Interviewer: How does a binder grip a surface where charged side chains lie among aromatic and greasy ones? That is the problem posed by this largely beta-strand site on a DUF2283 domain-containing protein from Bacteria candidate phyla.

The target sequence: MKITYDKKVDAMYIKLNDKKPYHITKKVTDNVLVDYSKDGKVVGLEVLDASRNVVLPTKKEKISVESL

The starting design, a 93-residue helical minibinder: EDFIFEVYKDYGFSDEQARYAAKLYAEQSGKSADDISKEELEKIIKYFDKNAQEIVEYLAEKSNESLQEVNIKFDRADHLVLKEYKKKLGLDQ

This is the structural model for those sequences.
Amino acid sequence: MKITYDKKVDAMYIKLNDKKPYHITKKVTDNVLVDYSKDGKVVGLEVLDASRNVVLPTKKEKISVESL
Amino acid sequence: EDFIFEVYKDYGFSDEQARYAAKLYAEQSGKSADDISKEELEKIIKYFDKNAQEIVEYLAEKSNESLQEVNIKFDRADHLVLKEYKKKLGLDQ
Repeated sequence: MKITYDKKVDAMYIKLNDKKPYHITKKVTDNVLVDYSKDGKVVGLEVLDASRNVVLPTKKEKISVESL
Repeated sequence: EDFIFEVYKDYGFSDEQARYAAKLYAEQSGKSADDISKEELEKIIKYFDKNAQEIVEYLAEKSNESLQEVNIKFDRADHLVLKEYKKKLGLDQ
């Protein structure tokens, strides 16, 4: 999982799946878009106006992953 | 050149791609990209919401980048253009 932030436009991207090719984007809200593969798996999330809609991660923050 | 062309160039689109994108905005307003009304901005937003996938597919035909890369760049460039329009109209927060 890779998170990128574009400070110029205040946009965040979360790359969730690098095994499936991107197919199509669906807008969920004006500021949230979901990228899908052809078989309907989520491959990424686009968040626009990110600083006003999410807490942006810093390099010192820890991401918790619960056991699957 | 107009600011839309420069925004798309800044996101790594070619001159041809950026020119195409700038024409799309101008076509919705019937004016130059630098002087639009709130109603024209609403038309631009609606057009791009409806046609985003077709626009991205066309832009990707002009590039050796993946469709995903073009889509991300397009969404960011368009968002910045819309922010600049809102700023010009006094609608920014």

Designer: Its fourth helix supplies most of the interface. Every structure and binding effect here is computed, not measured. Swaps are made in the binder and judged against the reference, the best design so far.

Interviewer: Do p.Tyr11His, p.Arg76Glu and p.Leu80Val together hold the target more firmly?

Designer: No, far less firmly, by prediction, and no reliable pose emerges. Originally, Tyr11 hydrogen-bonds to target Asp6, Arg76 forms a salt bridge with it, and Leu80 touches target Val9. Glu76 may repel Asp6, but the swaps can't be separated.

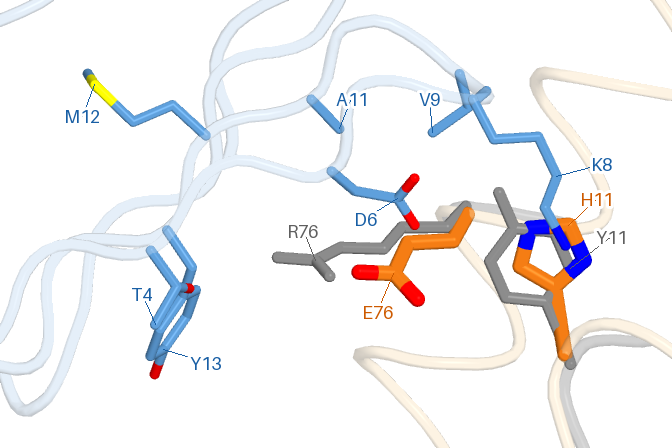
Swaps p.Arg76Glu and p.Tyr11His overlaid on the earlier pose near target Asp6 and Val9, with old side chains gray, new ones orange and target residues blue. The close-ups each come from a single predicted structure, whose polar contacts are dashed; the text goes by what most predictions agree on, which may be fewer bonds.

Interviewer: What's the outcome of p.Tyr11Ala, p.Gln68Glu and p.Lys87His?

Designer: A large predicted reduction, again without a trustworthy pose. Tyr11 had rested on target Lys8 and Val9, Gln68 had hydrogen-bonded to target Tyr13, and Lys87 had no lasting partner. No single swap can be blamed.

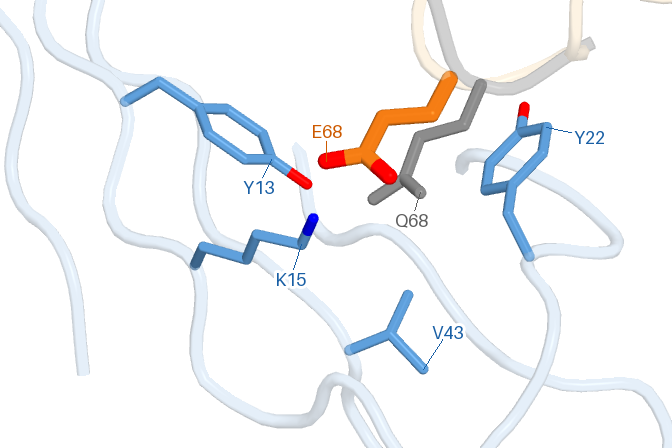
Swap p.Gln68Glu overlaid on the earlier pose, near target Tyr13, Lys15 and Tyr22.

Interviewer: True or false: p.Tyr11Arg alone would outperform the reference.

Designer: True, in the model. Arginine trades tyrosine's hydrogen bond and packing for a salt bridge with target Asp6. Charge pairing apparently outweighs that loss and some lost packing by binder Arg76 and His79. This becomes the reference.

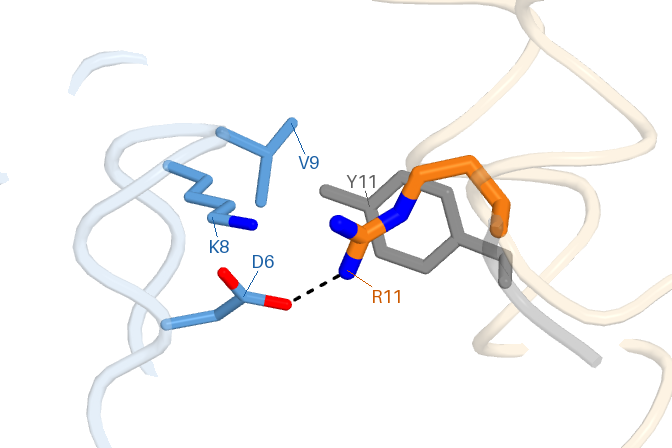
Swap p.Tyr11Arg beside target Asp6, Lys8 and Val9.

Interviewer: I'm curious whether p.Arg11Tyr with p.Asn71Ser tightens the hold.

Designer: No, it is predicted to loosen it. Ser71 keeps asparagine's hydrogen bond to target Thr25 and adds one to Tyr22, while Tyr11 leans on target Val9 with no bridge to Asp6. Losing that bridge is the likely cost, though serine may contribute.

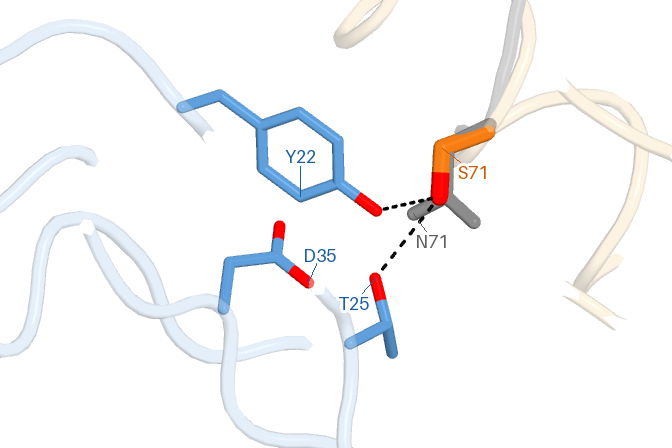
Swap p.Asn71Ser beside target Tyr22 and Thr25.

Interviewer: What comes of p.Gln53Tyr, p.Asp75Tyr and p.Leu80Phe?

Designer: A large computed reduction. Tyr75 replaces an acid near target Glu46 and lies against Thr25 and Leu33. However, Tyr53 only grazes the target, losing glutamine's hydrogen bond to the His23 backbone, and Phe80 loses leucine's contact with target Val9. The rings may fit poorly, individually or together.

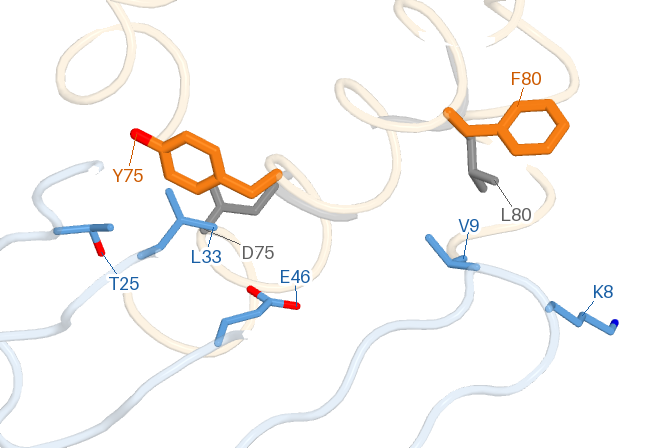
Swaps p.Asp75Tyr and p.Leu80Phe with target Val9, Thr25, Leu33 and Glu46.

Interviewer: True or false: p.Gln68Lys would beat the reference.

Designer: False, it is predicted to fall far short. Lysine lies against target Tyr13 and Tyr22 but loses glutamine's hydrogen bond to Tyr13. It cannot accept hydrogen bonds, and its charge may also sit badly near target Lys15.

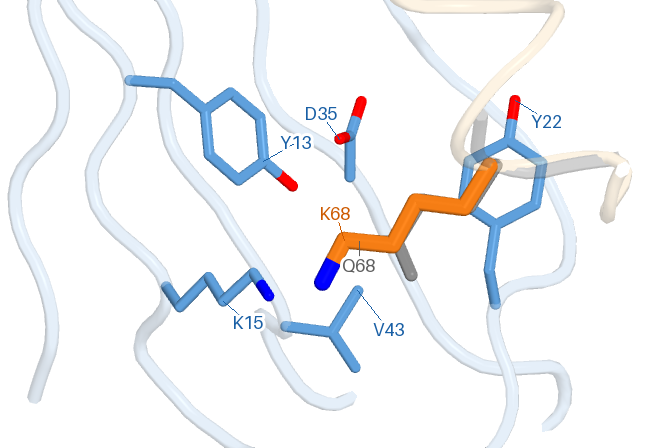
Swap p.Gln68Lys among target Tyr13, Lys15 and Tyr22.

Interviewer: Is the target bound more firmly with p.Gln53Met and p.Leu67Ala?

Designer: No, about as firmly, by prediction. Met53 exchanges the bond to the target's His23 backbone for broader packing across Tyr22, Ile24 and Thr25. Ala67 still reaches target Tyr22, as leucine did. The swaps may be neutral or may cancel, and neither is kept.

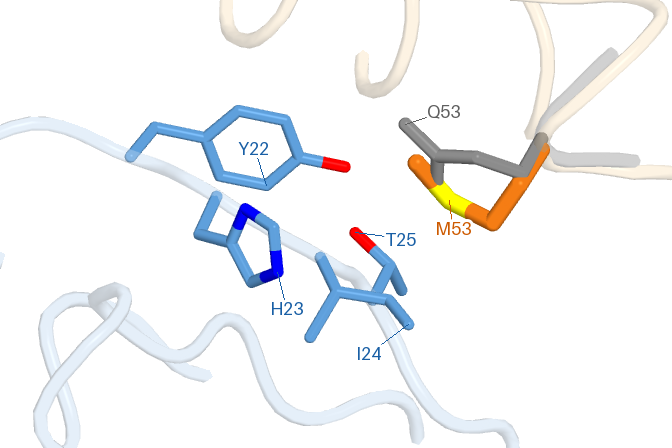
Swap p.Gln53Met alongside target Tyr22, His23, Ile24 and Thr25.

Interviewer: What does p.His79Asn do to binding?

Designer: It reduces it, in the model. Both side chains touch target Leu48 and hydrogen-bond to target Asp49, so the contacts don't explain the drop. Perhaps the ring fills the space better.

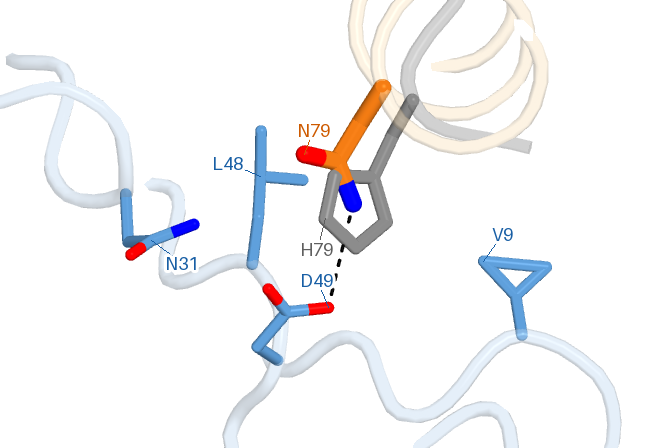
Swap p.His79Asn beside target Leu48 and Asp49.

Interviewer: True or false: p.Arg76Ser would come out ahead.

Designer: False, it is expected to underperform. Arginine bridges to target Asp6 and Glu46 while lying across Val9 and Ala11. Serine keeps only the Val9 contact, suggesting that both length and charge matter here.

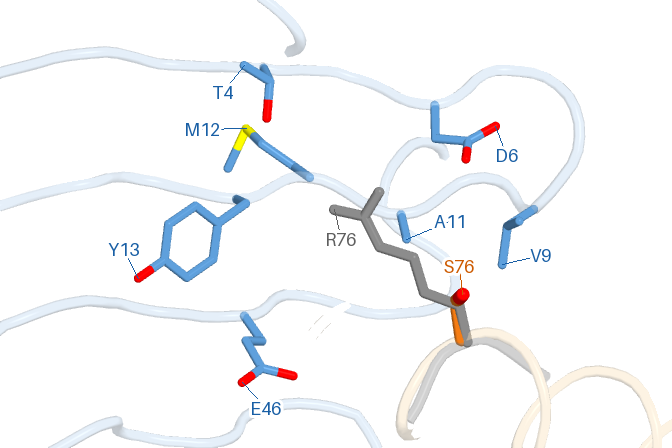
Swap p.Arg76Ser with target Asp6, Val9, Ala11 and Glu46.

Interviewer: Would p.Gln68Phe with p.His79Asn give a firmer grip?

Designer: No, a far weaker predicted grip. Phe68 meets target Tyr13 and Tyr22 but lacks glutamine's hydrogen bond, and Asn79 now loses the bond to target Asp49. Binder Ile72 gains contact with target Glu46, to little apparent benefit. Asn79 alone costs less, so phenylalanine probably adds to the damage.

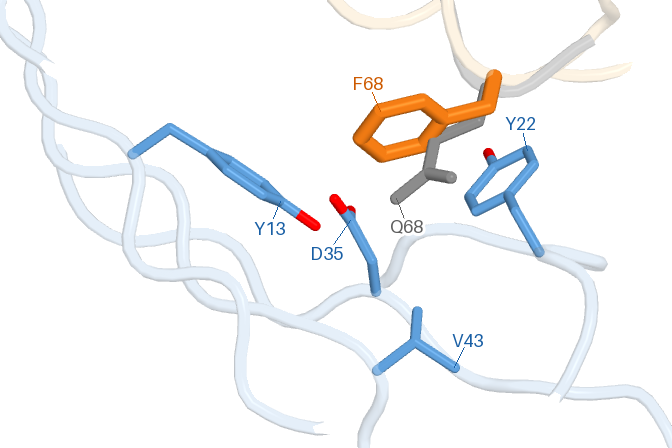
Swap p.Gln68Phe near target Tyr13, Tyr22 and Val43.

Interviewer: What's the result of p.Leu67Phe?

Designer: A large modelled reduction. The ring touches target Tyr22, as leucine did, but binder Gln53 loses its packing against target Ile24, and binder Asn71 against target Tyr22. The extra bulk seems to unseat its neighbours.

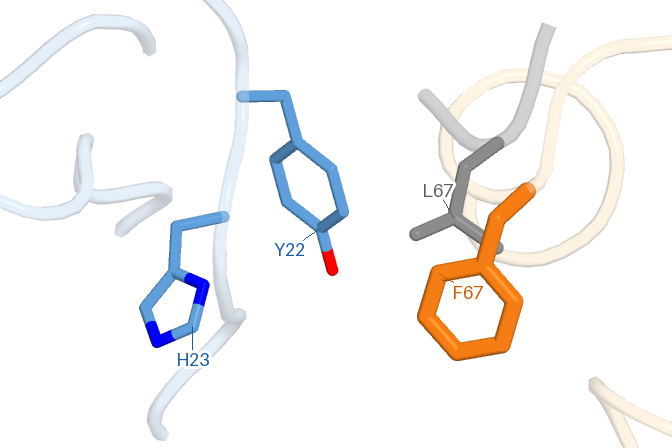
Swap p.Leu67Phe beside target Tyr22 and His23.

Interviewer: True or false: p.Gln68Glu with p.Asp75Arg would outperform the reference.

Designer: True, by prediction. Glu68 retains the contacts with target Tyr13 and Tyr22 and adds a salt bridge to Lys15. Where Asp75 faced the like charge of target Glu46, Arg75 bridges to both Glu46 and Asp35. Binder Arg76 and His79 also gain packing. Better charge matching is the plausible reason, with the credit shared, and both swaps enter the reference.

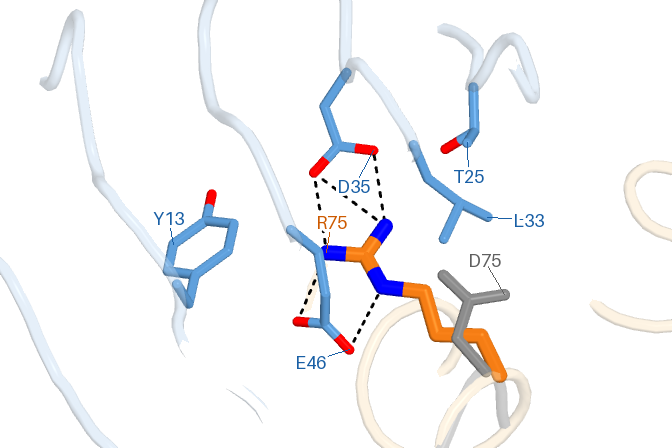
Swap p.Asp75Arg with target Leu33, Asp35 and Glu46.

Interviewer: Do p.Lys43Glu, p.Gln53Glu and p.Glu61Lys strengthen the hold?

Designer: No, the computed hold is about the same. Binder positions 43 and 61 have no persistent target contact before or after. Gln53 only brushes the target in this reference, and Glu53 merely skims target Ile24. These charges seem to find no partners, and the reference stands.

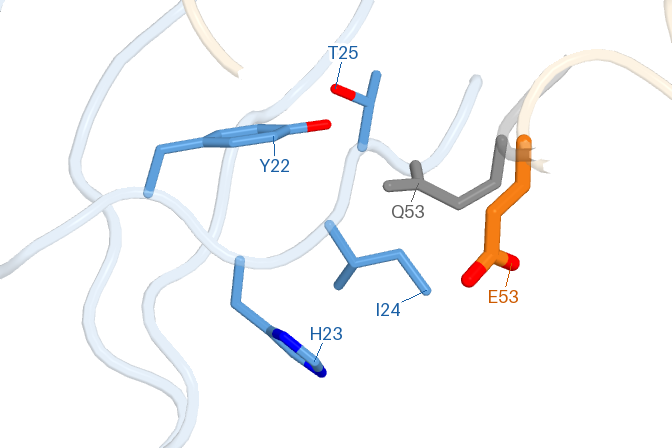
Swap p.Gln53Glu near target Tyr22, His23, Ile24 and Thr25.

Interviewer: How does p.Glu68Tyr affect binding?

Designer: No meaningful predicted shift, so Glu68 stays. Tyrosine gives up the bridge to target Lys15 but hydrogen-bonds to Tyr13 and packs among Tyr13, Tyr22, Asp35 and Val43, which may compensate. Its hydroxyl preserves the bond that lysine and phenylalanine lacked, although those were tried in an earlier reference.

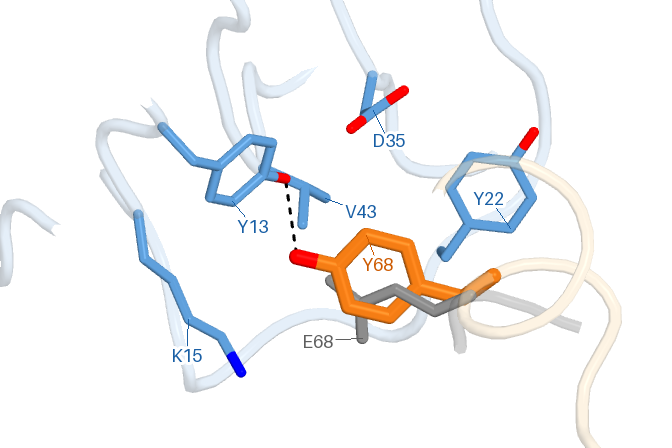
Swap p.Glu68Tyr among target Tyr13, Lys15, Tyr22, Asp35 and Val43.

Interviewer: True or false: p.Asn71Ile would do better than the reference.

Designer: False, the two are predicted to tie. Isoleucine stays against target Tyr22 but drops the hydrogen bond to Thr25, while binder His79 loses touch with target Val9. That hydrogen bond looks dispensable, but the swap isn't kept.

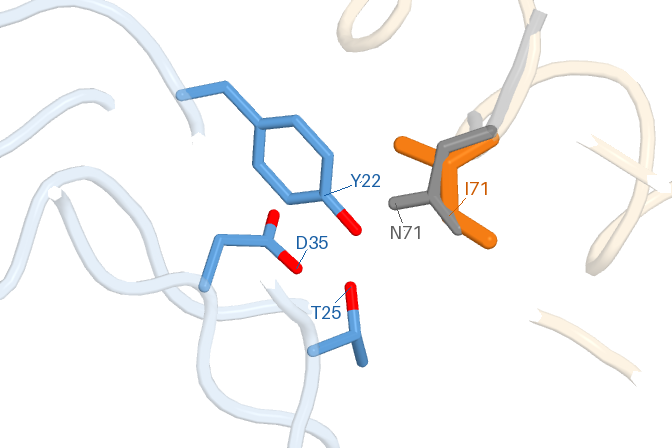
Swap p.Asn71Ile beside target Tyr22 and Thr25.

Interviewer: Do p.Glu6Lys, p.Ser29Val and p.Asn71Ala leave the target bound more firmly?

Designer: Yes, more firmly, in the model. Binder positions 6 and 29 stay clear of the target. Ala71 keeps the contact with target Tyr22 and gives up the bond to Thr25, whose backbone now hydrogen-bonds to binder Gln53. Less favorably, binder Glu68 sits near target Asp35, and His79 loses target Val9. Alanine may let the surfaces settle together, but the distant swaps could matter too. All three are carried forward.

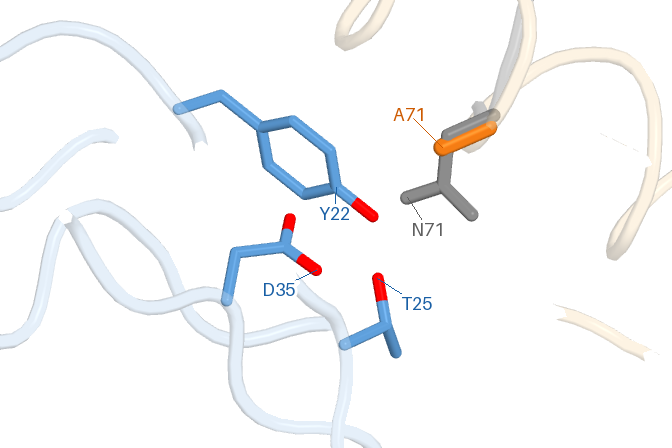
Swap p.Asn71Ala beside target Tyr22, Thr25 and Asp35.

Interviewer: What's the binding outcome of p.His79Gly?

Designer: A predicted reduction. Glycine loses histidine's packing against target Leu48 and its hydrogen bond to target Asp49, and may also loosen the helix. Histidine stays.

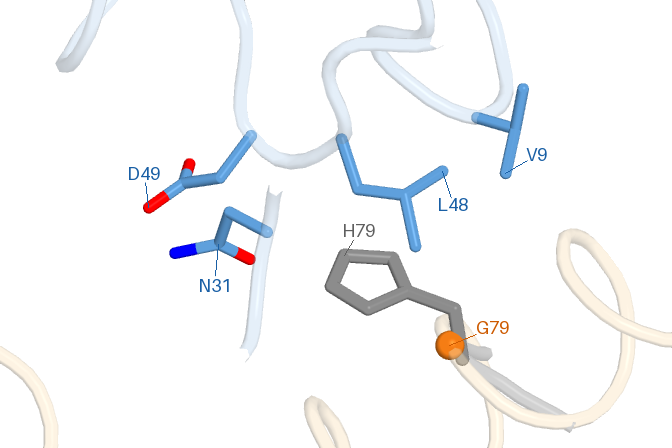
Swap p.His79Gly near target Leu48 and Asp49.

Interviewer: Which design is best overall?

Designer: The one carrying p.Glu6Lys, p.Tyr11Arg, p.Ser29Val, p.Gln68Glu, p.Asn71Ala and p.Asp75Arg. It is predicted to bind far better than the start, with a confidently modelled interface.

Its sequence: EDFIFKVYKDRGFSDEQARYAAKLYAEQVGKSADDISKEELEKIIKYFDKNAQEIVEYLAEKSNESLEEVAIKFRRADHLVLKEYKKKLGLDQ

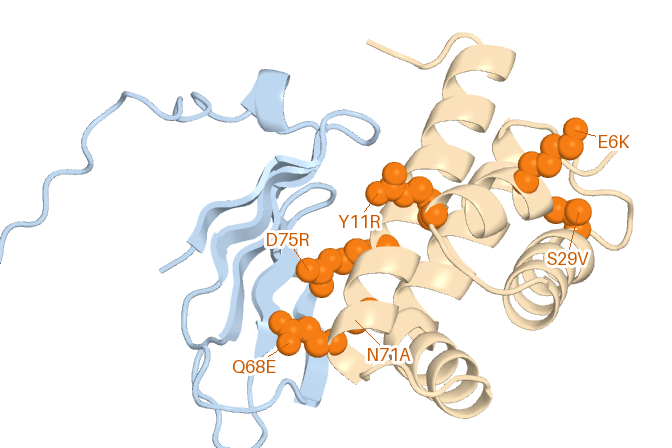
The whole final complex, with the target pale blue, the binder pale orange and side chains that differ from the start as orange spheres.

Interviewer: So what does this target want from a binder?

Designer: The predictions favor arginines at binder positions 11, 75 and 76, facing the target's acidic Asp6, Asp35 and Glu46. Position 68 appears to need a hydrogen bond to target Tyr13, with glutamate and tyrosine doing equally well. Histidine is favored at 79, against target Leu48 and Asp49. Beside target Tyr22, the best design has leucine at 67 and alanine at 71, with Gln53 bonding to the nearby target backbone.

Other contacts persist without being tested singly: binder Ile72 on target Tyr13, binder Leu80 on target Val9, and salt bridges from binder Asp49 to target Lys27 and binder Lys83 to target Asp49.

The predictions argue against phenylalanine at binder position 67, lysine and probably phenylalanine at 68, trimming the side chains at 76 or 79, and, more tentatively, acids facing the target's acidic patch.